The target is a DUF1330 domain-containing protein from Alphaproteobacteria.

Target sequence: MVVHFIARLNNIDADAMQGYQQPTAASITAFNGRYLTNSNTITTLEGKPDCQRVVLLEFPDKKQAMDWYKSRLYAPLLAQRIGATDSHFILVE

Starting nanobody, numbered sequentially along the chain: EVQLVESGGGVVQPGGSLRLSCVASRITVSEVIMAWYRQTPGNQRDWLATILWNGFTAYADSVKGRFTVSRDNAKNTVYLQMNSLRPEDTALYYCRDNLWGYWGQGTLVTVSS

Co-folded model of the target and the binder:
């Protein structure tokens, strides 16, 4: 059963995020994941605006999703993202 | 409820050192992402340092080389060792659980002669 990460990113420091995108995309592919969405063009239909960027990732199963998230390959990129943004990051099964 | 309690703040002279502690309850610090922030009056919190579950650490440029984040799993505690303190390091210091998003109460550090 495929699983999804949903990330909502705020307070994005663009200089601090330099170099994040390409190696992160590669790390996701290495664990058989893919991007469904990676957009900073957000229209709020109900409620209040609450994020600058939304990322939706798909993985084949929970094991591969969590293996990617906890991998040594992703670790330095994860630490970069934590410093460069306010992130809300969840896994949906 | 997750609770994070910071301690170790105080008054120190420029060039001095302090070690801050963040004792966690209802989470295990070795299984989550823990981070340190600081805040001056009227400003948003600034990120300082992160420690991941696997021990990987990262630092903001403003503190790299002077501050070290570490943890003691047996005490469920995260530390911030602050060396070569400067007056601009004066702030309220917080730890945060980035997995659950909880903040501690903060501990005040004042660097002045």

All structures and changes in binding described here are a computational model's predictions, not measurements.

Would L to N at position 52, in the binder's CDR2, make the binder better? Probably not; its predicted binding looks far worse. L52 packs against the target's helical residues A75 and L78, whereas with asparagine the model cannot place the binder with confidence. A polar amide is likely a poor substitute for leucine on this nonpolar patch. The starting sequence remains the working design.

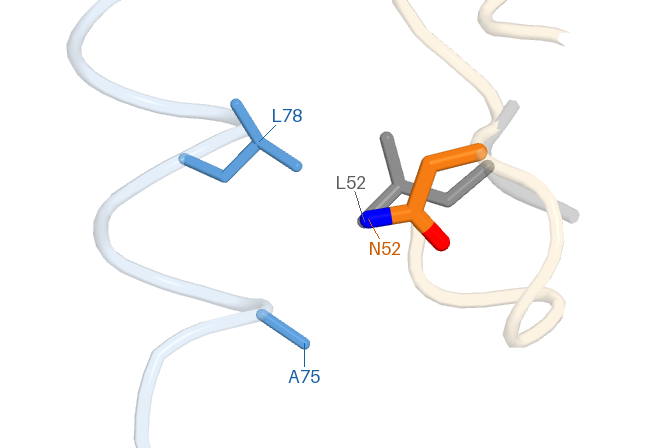
L to N at position 52 near the target's A75 and L78, with the old side chain gray, the new one orange and target residues blue. These views use one predicted model apiece and draw its polar contacts as dashes; a bond that most other predictions lack is treated as absent in the text.

Is the variant with T to V at position 50, also in CDR2, an improvement over the working design? Yes, a large predicted improvement. T50 lies against the target's I82, and V50 lies against A79. Valine keeps threonine's branched shape but replaces its hydroxyl with a methyl, which probably suits these hydrocarbon neighbors better. V50 joins the working design.

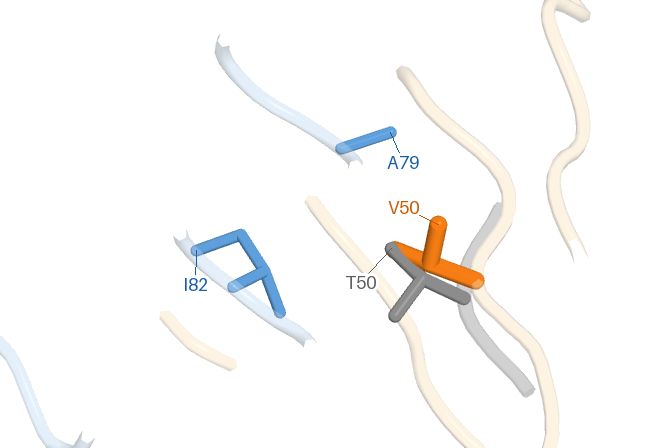
T to V at position 50, with the target's A79 and I82.

Is binding lost with N to H at position 98, in CDR3? No, the model predicts a gain. Both side chains pack against the target's I82, so the partner is unchanged. The histidine ring may offer that isoleucine a broader surface than the small amide does. H98 is carried forward.

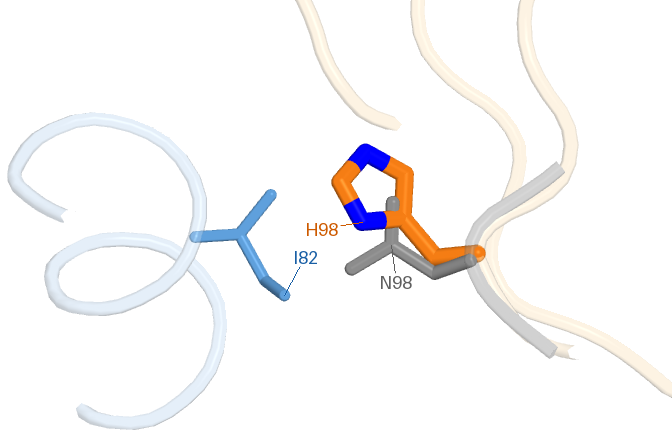
N to H at position 98, with the target's I82.

Does W to F at position 53, in CDR2, enhance binding to the target? No, predicted binding is essentially unaltered. Phenylalanine reaches the same target residues as tryptophan: Y69, K70 and L78. One aromatic ring appears to be enough here, but with no advantage to the mutation, the working design keeps W53.

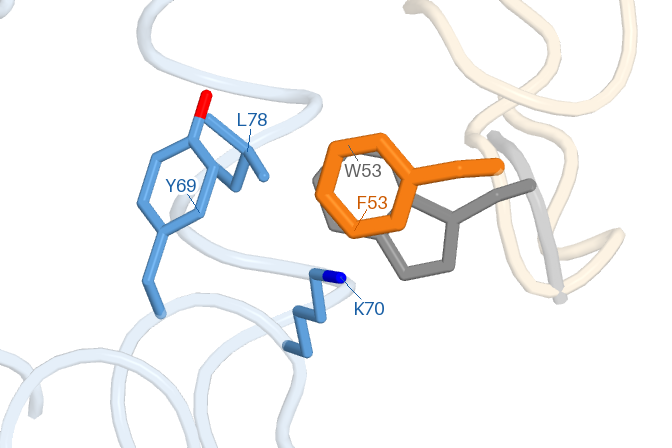
W to F at position 53, with the target's Y69, K70 and L78.

Would W to H at position 53 make the binder better? Probably not; it looks worse in the prediction. Histidine keeps the target's Y69 but loses the packing on K70 and L78. Elsewhere, the binder's N54 gains a hydrogen bond to the backbone of K70, and its R96 forms a salt bridge with the target's D86. These apparently do not make up for having a smaller, more polar ring, and W53 stays.

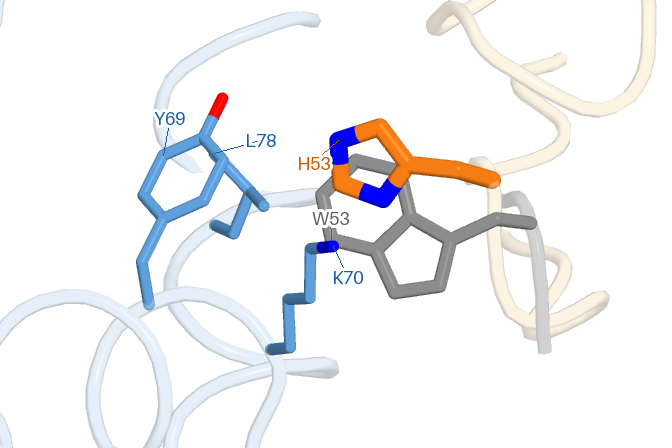
W to H at position 53, with the target's Y69, K70 and L78.

Is the variant with L to I at position 52 an improvement over the working design? No, it is a predicted step backward. Leucine spans the target's A75 and L78, while isoleucine holds only A75. The two are equally large and both hydrophobic, so shape is the likely cause: isoleucine branches closer to the backbone. L52 is retained.

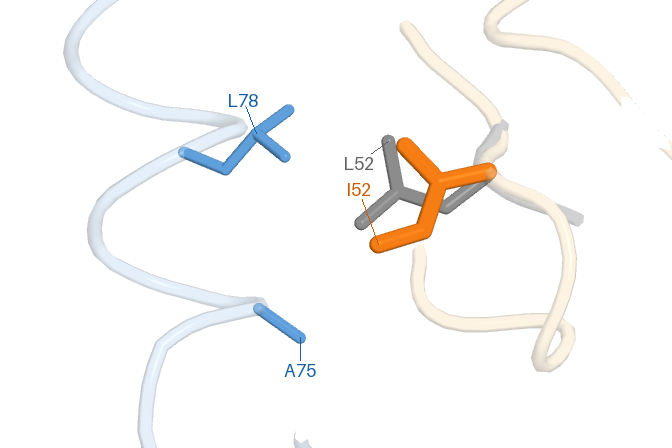
L to I at position 52, with the target's A75 and L78.

Is binding lost with W to F at position 53, F to Y at position 56 and L to R at position 99 together? No, predicted binding improves. F53 keeps the target's Y69, K70 and L78. In CDR2, Y56 covers A75, P76 and A79, just as F56 does by this stage. Position 99, in CDR3, has no stable contact with the target as either residue. The contacts therefore do not explain the gain, and although F53 was neutral alone, this trial cannot credit any one mutation. All three enter the working design.

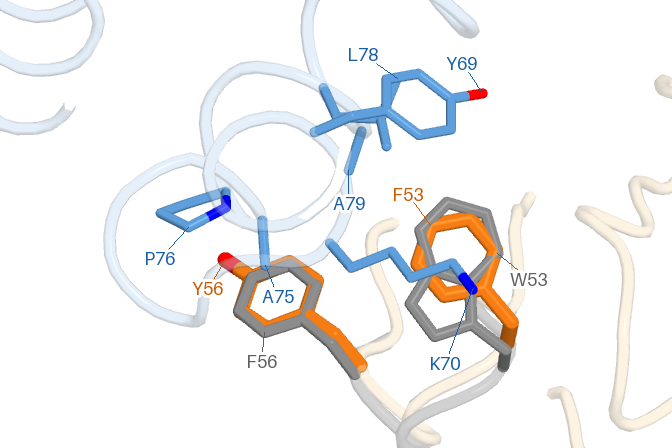
W to F at position 53 and F to Y at position 56, with the target's Y69, K70, A75, P76, L78 and A79.

Does Y to A at position 56 enhance binding? No, it sharply reduces predicted binding. Tyrosine lies across the target's A75, P76 and A79, whereas alanine only grazes A75. Those target residues have small side chains, so the binder probably has to supply the broad surface that covers them. Y56 stays.

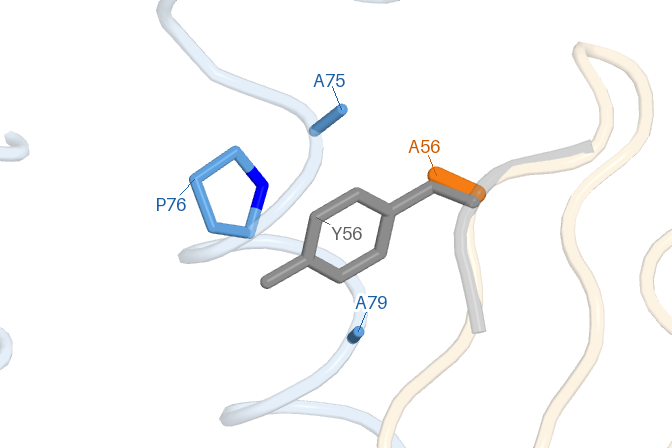
Y to A at position 56, with the target's A75, P76 and A79.

Would F to L at position 53 make the binder better? Probably not; modelled binding looks worse. Phenylalanine's packing against the target's Y69, K70 and L78 disappears, and leucine finds no lasting contact. Hydrophobicity alone seems insufficient at a site that suits the reach and flat face of tryptophan or phenylalanine. The working design keeps F53.

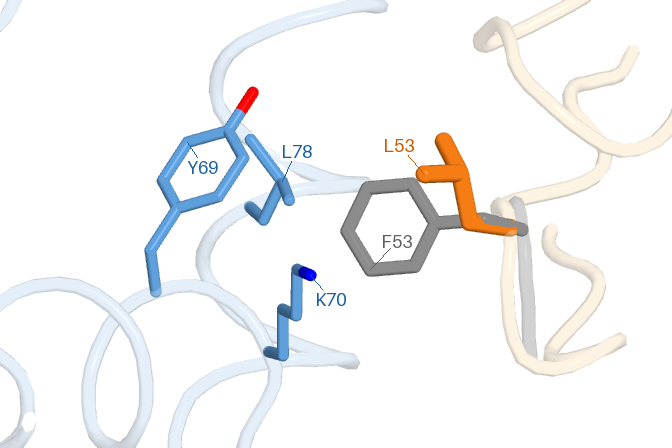
F to L at position 53, with the target's Y69, K70 and L78.

Is the variant with Y to D at position 56 an improvement over the working design? No, it is a large predicted step backward. Aspartate forms a salt bridge with the target's R72 but gives up the packing on A75, P76 and A79. As with alanine, losing the ring is the likely cost, and one charge pair does not seem to repay it. The mutation is dropped.

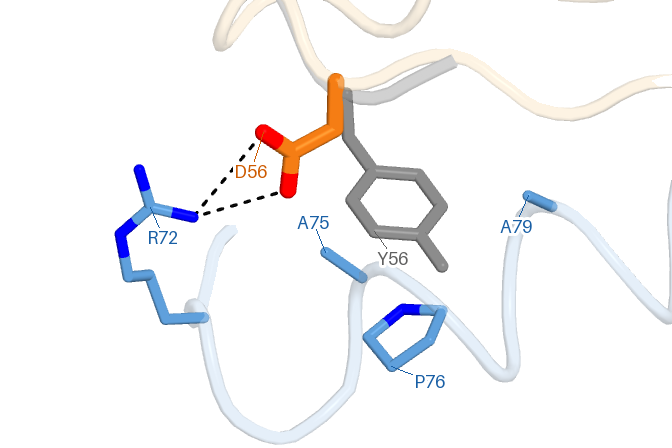
Y to D at position 56, with the target's R72, A75, P76 and A79.

Is binding lost with A to W at position 58, in CDR2? Yes, predicted binding declines. Alanine only brushes the target's A79, while tryptophan packs against it, so the contacts alone do not explain the decline. The large ring may be awkward to accommodate where the binder already covers A79 with V50 and Y56. A58 remains.

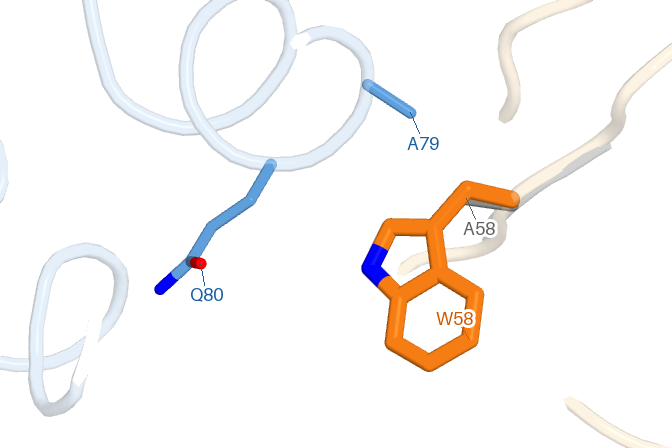
A to W at position 58, with the target's A79 and Q80.

Does F to E at position 53 enhance binding? No, it reduces computed binding. Glutamate loses the packing on the target's Y69, K70 and L78 and makes no stable contact, even with the oppositely charged lysine. The binder's I33, in CDR1, also loses the target's I82. This again suggests that the site favors a large nonpolar ring, and F53 is kept.

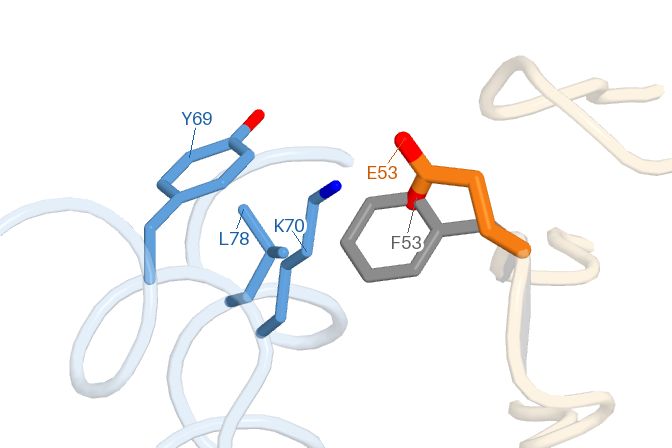
F to E at position 53, with the target's Y69, K70 and L78.

Would L to V at position 52 make the binder better? Probably not; the model rates it worse. Valine keeps the target's L78 and picks up A79, but lets go of A75. Shorter than leucine and branched like isoleucine, it seems unable to bridge A75 and L78. The working design is unchanged.

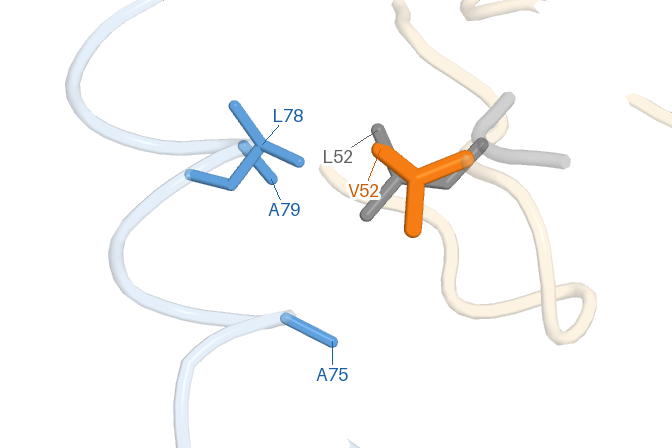
L to V at position 52, with the target's A75, L78 and A79.

Is the variant with L to T at position 52 an improvement over the working design? No, it is predicted to be a step backward. Threonine loses the target's A75 and makes only glancing contact with L78. The binder's N54 gains a hydrogen bond to the target's K70 backbone, but this apparently cannot offset a short, partly polar side chain on a hydrophobic patch. L52 stays.

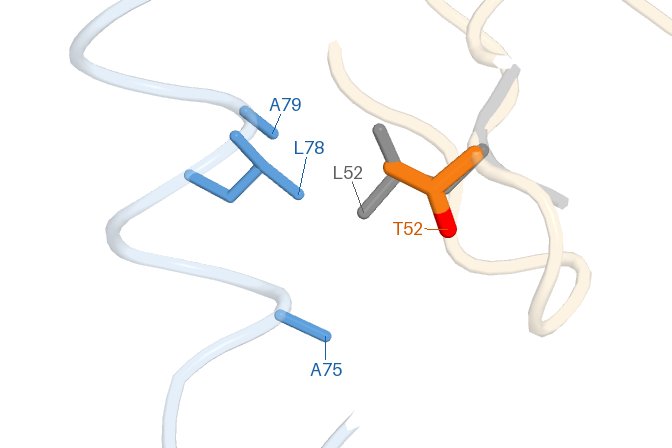
L to T at position 52, with the target's A75, L78 and A79.

Is binding lost with V to I at position 50, L to Y at position 52 and Y to Q at position 56 together? Yes, predicted binding declines steeply. In the working design, V50 packs on the target's A79 and I82, L52 on A75 and L78, and Y56 on A75, P76 and A79. The variant has no reliable modelled arrangement on the target. Crowding at 50 and 52 and the loss of the ring at 56 are all plausible causes, but the trial cannot separate them. None is carried forward.

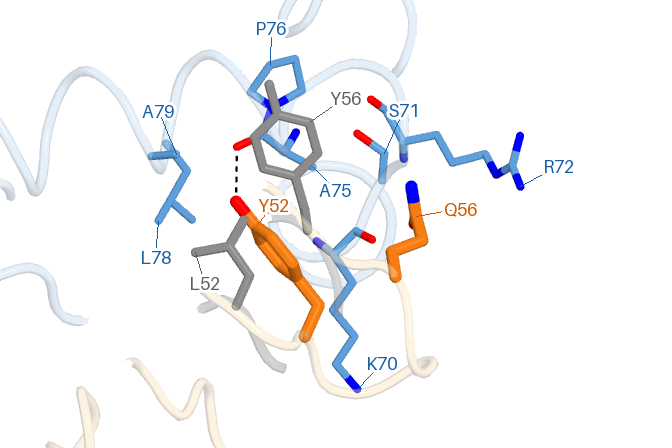
L to Y at position 52 and Y to Q at position 56, with the target's K70, S71, R72, A75, P76, L78 and A79.

Does A to F at position 58 enhance binding? No, it reduces predicted binding. Where alanine just skims the target's A79, phenylalanine packs on A75, P76 and A79. However, the binder's Y56 loses P76 and picks up R72, while its I33 and V50 both lose I82. The new ring appears to compete for the patch that Y56 already occupies and to unsettle the rest of the interface. A58 is retained.

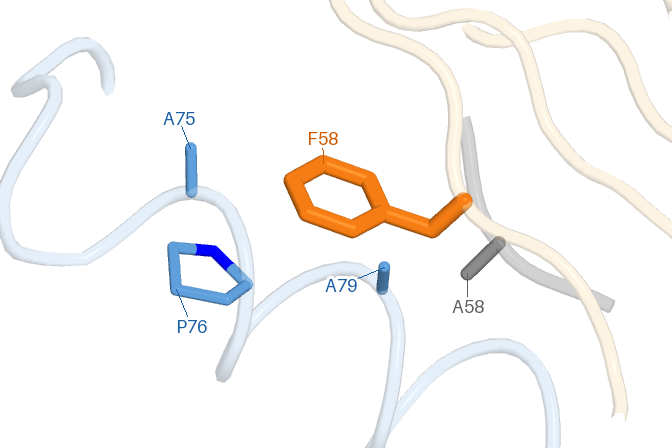
A to F at position 58, with the target's A75, P76 and A79.

Would A to P at position 58 make the binder better? Probably not; its predicted binding looks much worse. Proline packs on the target's A79 more fully than alanine does, but the binder's V50 loses I82, F53 loses L78 and Y56 loses A79. Proline restricts the backbone and lacks an amide hydrogen, so it may distort CDR2 and shift these side chains. The mutation is not kept.

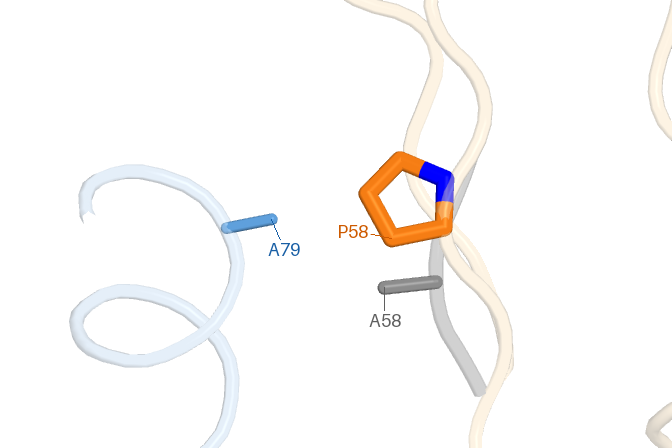
A to P at position 58, with the target's A79.

Is the variant with L to I at position 52, F to V at position 53 and Y to R at position 56 an improvement over the working design? No, it is a major predicted step backward. The original side chains together cover the target's Y69, K70, A75, P76, L78 and A79, and without them the model finds no dependable placement. I52 was already unfavorable alone, and both aromatic rings are now gone as well, though each mutation's share is unknown. The working design stands.

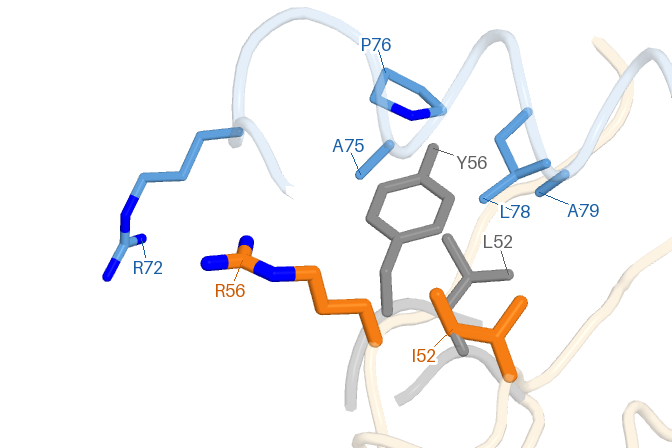
L to I at position 52 and Y to R at position 56, with the target's R72, A75, P76, L78 and A79.

The best design overall carries T to V at position 50, W to F at position 53, F to Y at position 56, N to H at position 98 and L to R at position 99. It is predicted to bind far better than the start, with a confidently modelled interface.

Final sequence: EVQLVESGGGVVQPGGSLRLSCVASRITVSEVIMAWYRQTPGNQRDWLAVILFNGYTAYADSVKGRFTVSRDNAKNTVYLQMNSLRPEDTALYYCRDHRWGYWGQGTLVTVSS

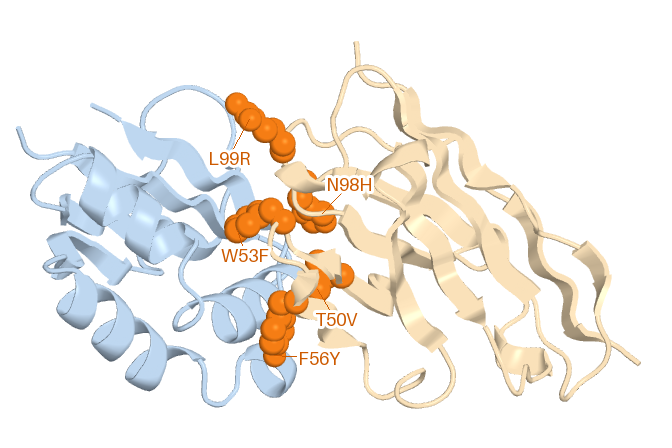
The whole final complex, with the target pale blue, the binder pale orange and the side chains that differ from the start as orange spheres.

The predictions favor a binder that packs closely over the target's largely nonpolar helical surface, formed by Y69, K70, A75, P76, L78, A79, I82 and G83. CDR2 carries most of this interface. It does best with valine at 50 against A79 and I82, leucine at 52 across A75 and L78, phenylalanine or tryptophan at 53 against Y69, K70 and L78, and an aromatic ring at 56 over A75, P76 and A79. Histidine is preferred to asparagine at 98, against I82. The binder's I33, on L78 and I82, and its framework residue W47, on G83, complete the interface, though neither was varied.

The predictions argue against polar or beta-branched replacements at 52, smaller or charged side chains at 53 and 56, and bulky rings or proline in place of alanine at 58. They also disfavor trading nonpolar packing for a hydrogen bond or salt bridge, or adding a contact that displaces its neighbors.